# Fitting a helical minibinder to an elongation factor Tu-type domain

The surface this binder covers is a stretch of beta strands and the loops between them, on an elongation factor Tu-type domain-containing protein. Valine, alanine and methionine side chains give the strands a nonpolar face, a phenylalanine sits in one loop, and charged residues lie nearby. The binder is a helical miniprotein of 93 residues.

Target sequence: MVRILGRKRHKGEIIASRYPVGKFRVEKVLKVAFREVLVGEVLEGIIYPGYKLKGSSVGVIRAIEREHRKVDFAVAGDKVAIMMESPTKAEEGQILEVYQS

Starting binder sequence: MSKEERLKEILKLSPDLKVYKLLEFISDNDFSEEEIKELLKEVKEAIKKSKYYEALQAAFDEGEKGGNLEALEKAFSDFADKNPSFFFSVVHQ

All structures and effects on binding described here come from a structure prediction model, not from experiments. Each variant is made from, and compared with, the working design, meaning the best one so far.

## Helix 6 and its neighbors on the strands

The first variant is D28W/F88R. The binder's D28, in helix 2, forms a salt bridge with target K31, while F88, in helix 6, rests against target A63, I64, E65, A81 and M83. By the model, this variant is far less likely to bind, and it has no reliable placement on the target. A charge on a largely nonpolar patch is a plausible cause, though losing the salt bridge may also matter.

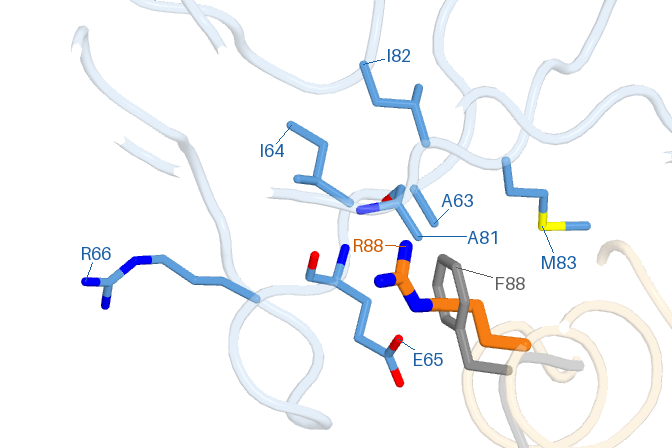
F88R laid onto the earlier design's pose, with the old side chain gray, the new one orange and target residues, including A63, A81 and M83, blue. In every panel, a dashed line is a polar contact in that particular model; the text counts only contacts that most of the models share.

I36K/F87V changes an isoleucine in helix 3 that touches target I4, and a phenylalanine in helix 6 that spans target V32, A33, R35, V37 and M83. The model finds the pair more likely to bind, and it becomes the working design. K36 makes no lasting contact, V87 keeps V32 and M83, and the binder's V91 now reaches target L30 and V37. A smaller residue at 87 may let the helix settle closer, but neither change is tested alone.

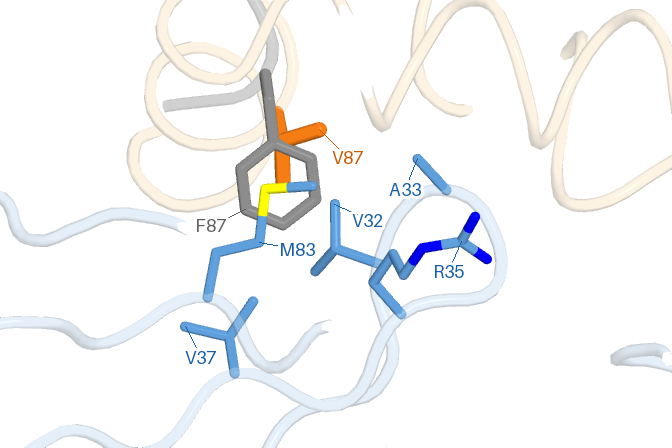
F87V with target V32, A33, R35, V37 and M83.

E24T/V87F replaces E24, which lies against target F34, and restores the ring where V87 meets target V32 and M83. Binding is predicted to be less likely. T24 hydrogen-bonds to the backbone of target A33 and F87 regains R35 and V37, but the binder's V91 loses L30 and its H92 loses a hydrogen bond to H68. This fits a preference for valine at 87, although E24T could share the blame.

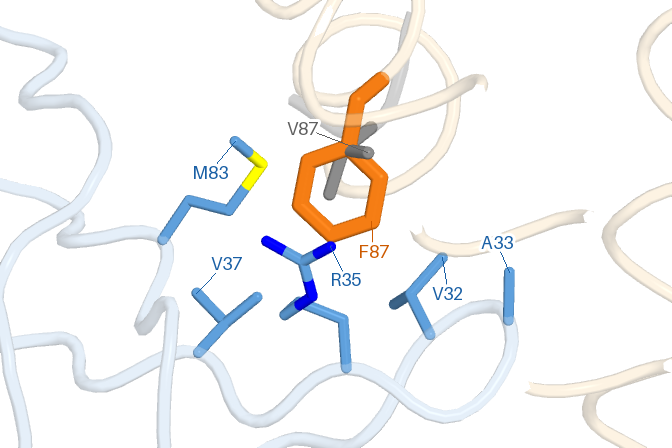
V87F with target V32, R35, V37 and M83.

## Polar contacts on helices 5 and 6

In helix 5, D81L removes an aspartate that forms a salt bridge with target R35 and a backbone hydrogen bond to target R62. The modelled chance of binding stays about the same, so the working design keeps D81. Leucine preserves the backbone bond and lies against target R35, R62 and E85, which may make up for the lost charge pair.

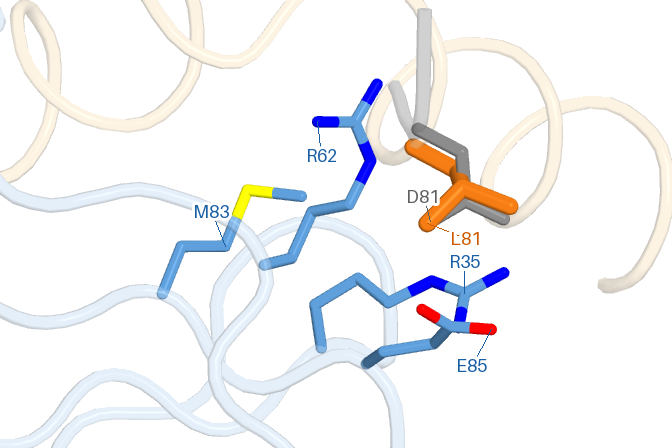
D81L with target R35, R62, M83 and E85.

H92Y replaces a histidine in helix 6 that both touches and hydrogen-bonds to target E65 and H68. This variant is less likely to bind, by the model. Tyrosine still touches both residues but bonds to neither, suggesting that histidine's ring nitrogens supply something that packing alone does not.

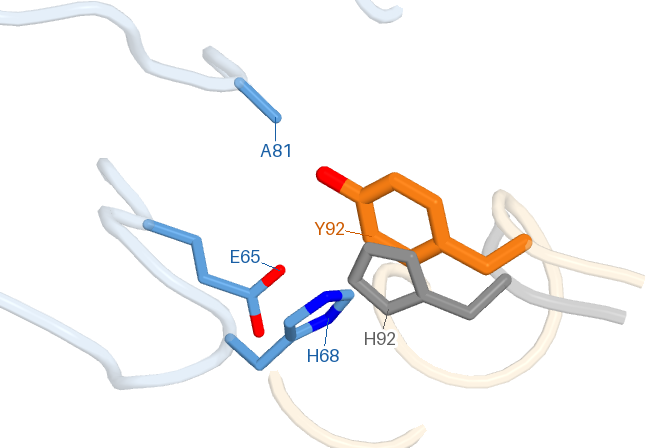
H92Y with target E65, H68 and A81.

S77A takes the hydroxyl from a helix 5 serine that hydrogen-bonds to target R35 through both side chain and backbone. The prediction is essentially unchanged, and serine stays. Alanine gives up those bonds and leans on target F34, so either the bonds are worth little or the new contact offsets them.

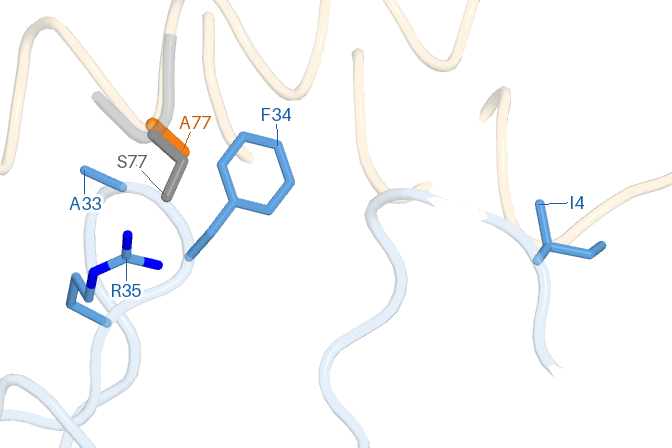
S77A with target A33, F34 and R35.

## The strand patch around target A63 and M83

F88N puts a small polar amide in place of the ring that covers target A63, I64, E65, A81 and M83. The model rates it far less likely to bind and cannot place it with confidence. Asparagine probably covers too little of the patch, and its amide is costly to bury.

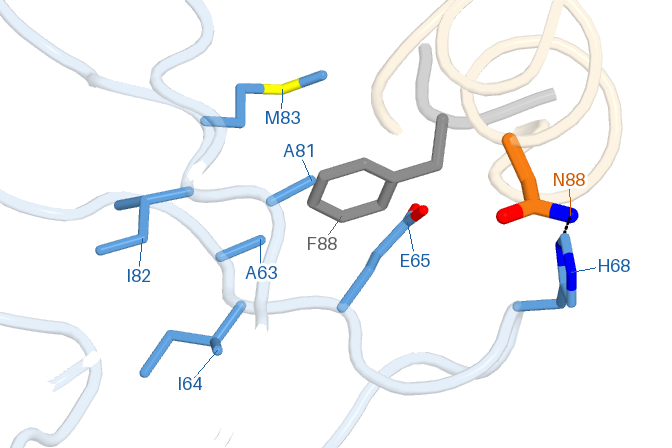
F88N with target A63, I64, E65, A81 and M83.

F88V offers the same patch a small nonpolar side chain. Predicted binding again becomes far less likely, with no dependable pose. Being hydrophobic is apparently not enough without the reach and flat face of the ring.

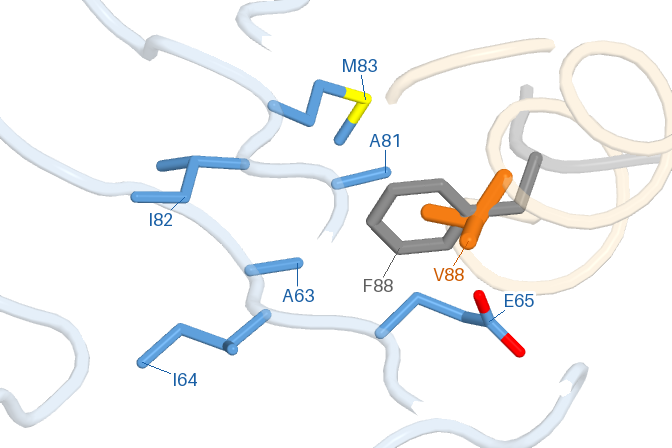
F88V with target A63, I64, E65, A81 and M83.

P84K/V87M alters helix 6 where P84 touches target A63 and K70, and where V87 touches target V32 and M83. By the model, the result is much less likely to bind, and its position is uncertain. Lysine might be repelled by K70, or methionine might crowd the space that valine fits, but the two effects cannot be separated.

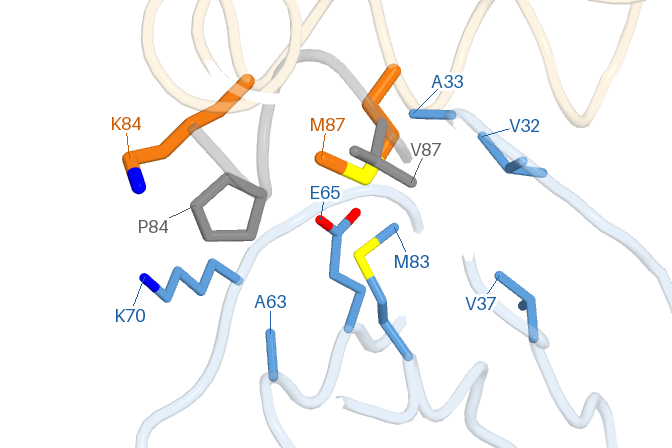
P84K/V87M with target V32, A63, K70 and M83.

D81Y/F88R replaces both the aspartate paired with target R35 and the ring over target A63 and M83. The model makes binding far less likely and settles on no clear arrangement. Since position 81 tolerates leucine, arginine at 88 is the stronger suspect, though tyrosine at 81 is not tested alone.

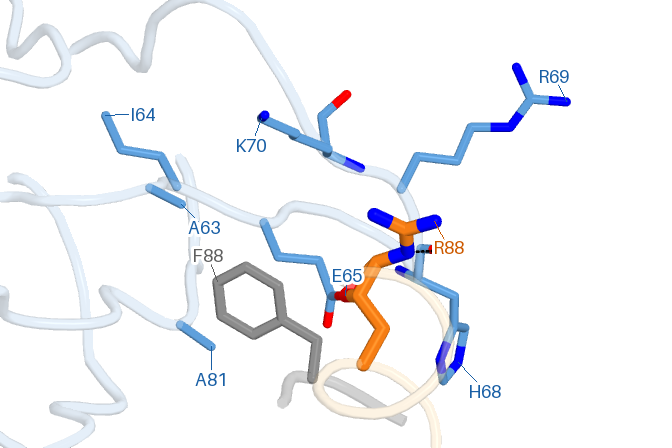
F88R with target A63, E65, H68, K70 and A81.

Y20A/F88I trims the helix 2 tyrosine that rests on target A33 and F34, and puts isoleucine on the patch that F88 covers. This pair is far less likely to bind in the prediction, which offers no trustworthy pose. Isoleucine may share valine's shortcomings at 88, so the result says little about alanine at 20.

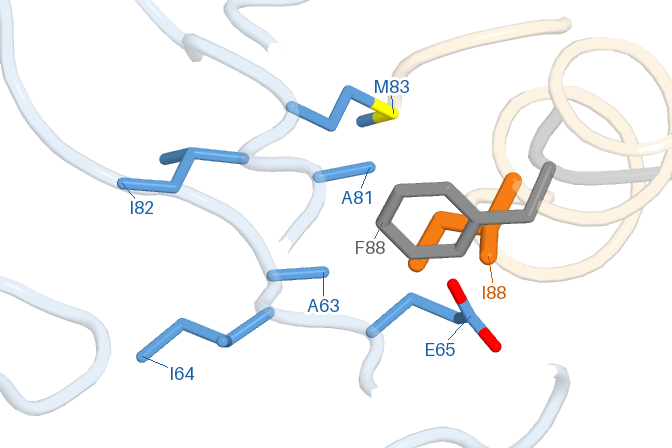
F88I with target A63, I64, E65, A81 and M83.

F88Y keeps the ring over target A63, A81 and M83 and adds a hydroxyl. The variant is far less likely to bind, by the model. There is no reliable structure to show why, but the site may lack either room or a hydrogen-bond partner for the hydroxyl.

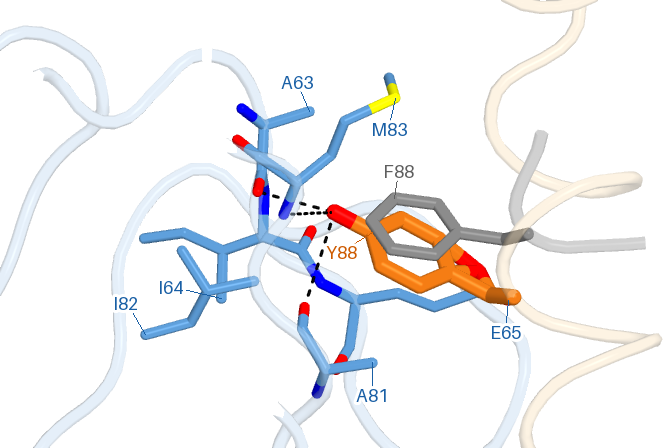
F88Y with target A63, I64, E65, A81 and M83.

## The target's F34 loop and the strands beside it

E70L/F76Y changes helix 5, where E70 only grazes target R7 and F76 sits against target F34. The model judges it less likely to bind. L70 finds no consistent partner, Y76 still meets F34, and the binder's S77 loses its backbone hydrogen bond to target R35. These small shifts do not clearly explain the result.

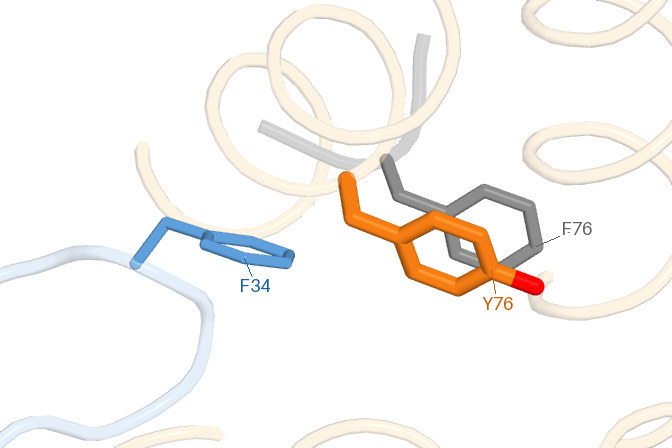
F76Y with target F34.

On the strands, F88K swaps the ring covering target A63, I64, E65, A81 and M83 for a flexible, positively charged chain. Binding becomes far less likely in the model, and no firm pose emerges. Lysine could in principle pair with E65, but that apparently cannot replace the ring's packing.

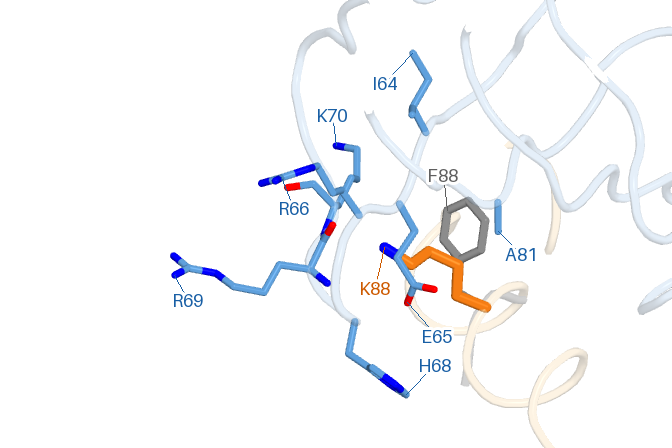
F88K laid onto the earlier design's pose, with target I64, E65, H68 and A81.

Y20I exchanges the tyrosine on target A33 and F34 for a smaller, branched hydrocarbon. The model finds this variant far more likely to bind, and it becomes the working design. I20 touches target V32 and A33, while the binder's E24 leaves F34 and its S77 loses its hydrogen bonds to R35. A compact nonpolar fit against V32 seems to be worth more than the contacts given up.

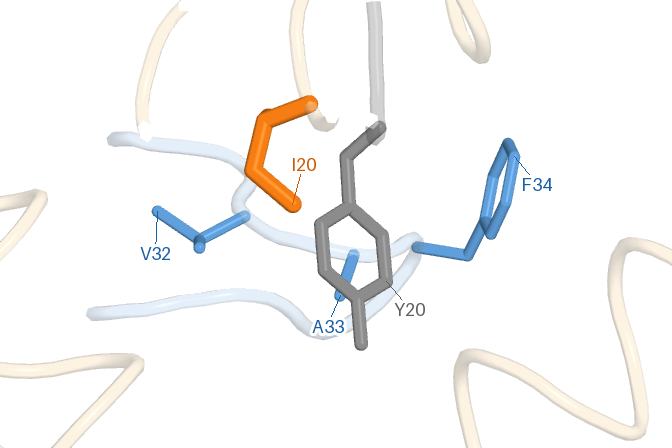
Y20I with target V32, A33 and F34.

L23T/V90W changes a helix 2 leucine that touches target F34 and a helix 6 valine that touches target V32. The pair is predicted to be far less likely to bind. Both new residues keep those partners and some contacts appear elsewhere, but the binder's I20 loses V32 and its V91 loses V37. Tryptophan may wedge its neighbors away from the strands, and threonine may be a poorer match for F34.

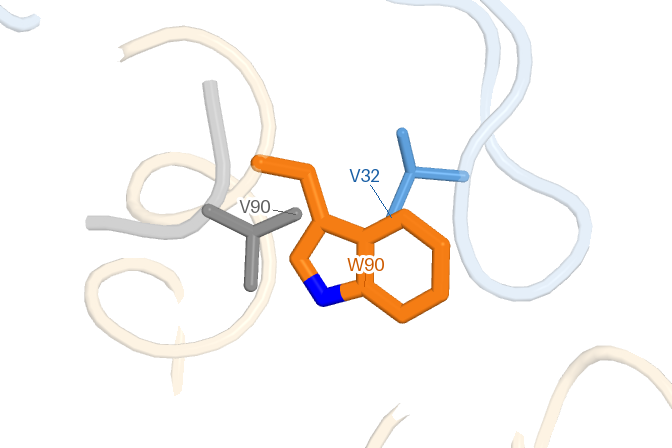
V90W with target V32.

S77A is now made in the design carrying I20, where the serine only brushes target A33, F34 and R35. The variant is about as likely to bind as the working design, by the model, and is not carried forward. Alanine skims the same residues, which suggests that the hydroxyl contributes little.

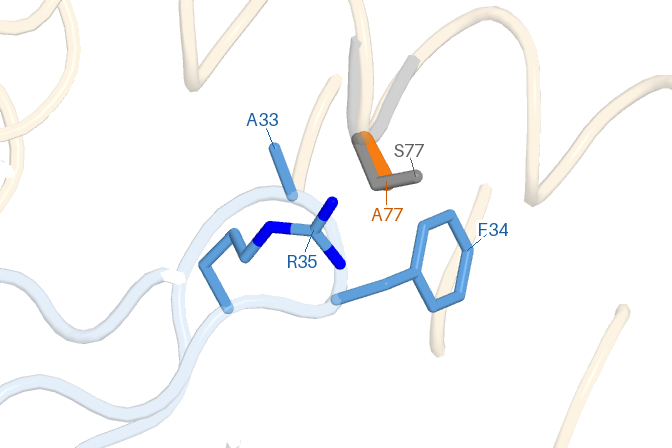
S77A with target A33, F34 and R35.

F88K is also repeated in this background, where the ring still covers target A63, I64, E65, A81 and M83. Once more the model rates binding far less likely and cannot dock the binder reliably. The gain at position 20 does not appear to lessen the need for F88.

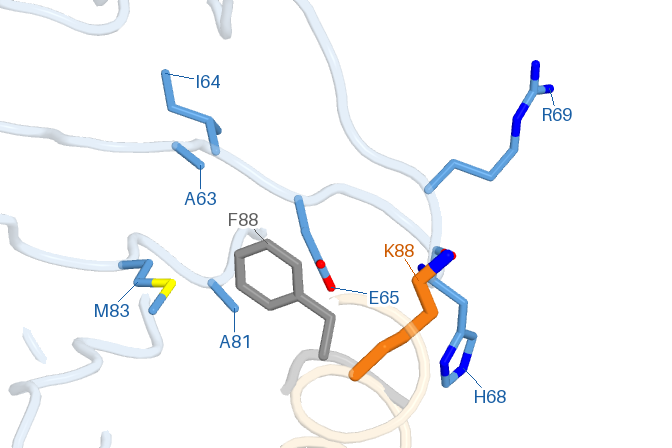
F88K with target A63, E65, H68, A81 and M83.

I20V removes one carbon from the side chain that touches target V32 and A33. By the model, this variant is more likely to bind, and the change is kept. V20 retains only V32, and the binder's H92 loses its hydrogen bond to target H68. The contacts do not explain the gain, though a shorter branch may fit more easily beside the loop.

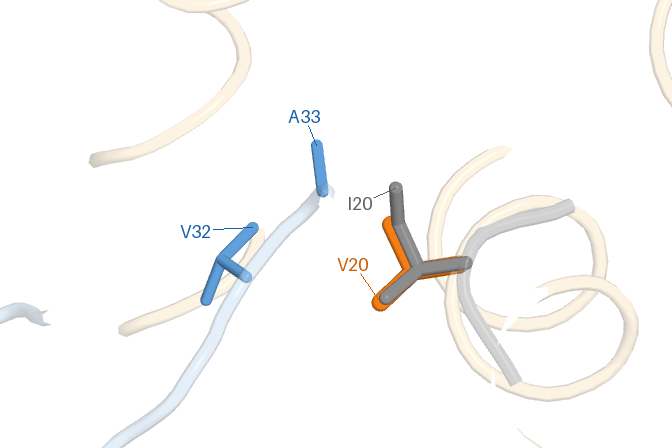
I20V with target V32 and A33.

## The interface as a whole

The best design overall carries Y20V/I36K/F87V. The model places it confidently and finds it far more likely to bind than the starting design.

Final binder sequence: MSKEERLKEILKLSPDLKVVKLLEFISDNDFSEEEKKELLKEVKEAIKKSKYYEALQAAFDEGEKGGNLEALEKAFSDFADKNPSFVFSVVHQ

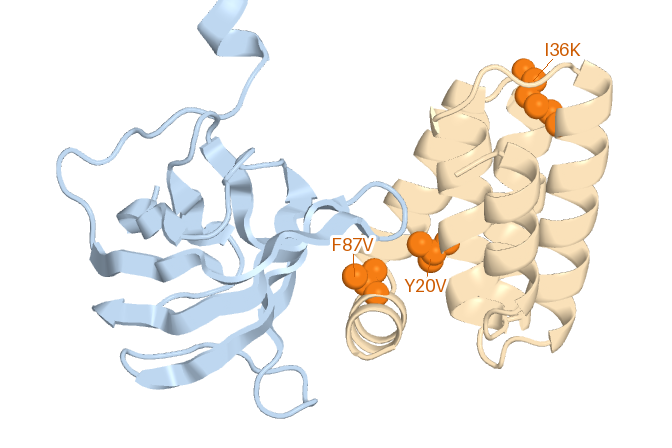
The whole final complex, with the target pale blue, the binder pale orange and the side chains that differ from the start as orange spheres.

Above all, the predictions favor phenylalanine at binder position 88, over target A63, I64, E65, A81 and M83. Asparagine, valine, lysine and even tyrosine each make modelled binding far less likely on their own. Nearby, they prefer histidine to tyrosine at 92, where it can hydrogen-bond to target E65.

Around target V32, the predictions favor compact nonpolar side chains. At binder position 20, valine ranks above isoleucine, and isoleucine far above tyrosine. The binder's V87, V90 and V91 continue this surface across target L30, V32, V37 and M83, with P84 against A63, K70 and M83, while its L23, E73 and F76 meet target F34. The evidence for keeping 23, 76, 84, 87 and 90 as they are comes only from paired changes, and 73 and 91 are never varied.

The polar contacts with target R35 look more negotiable, since alanine at 77 or leucine at 81 leaves the prediction about level. What the predictions warn against is replacing F88, stripping position 92 of its hydrogen bonding, and putting bulky side chains around target V32.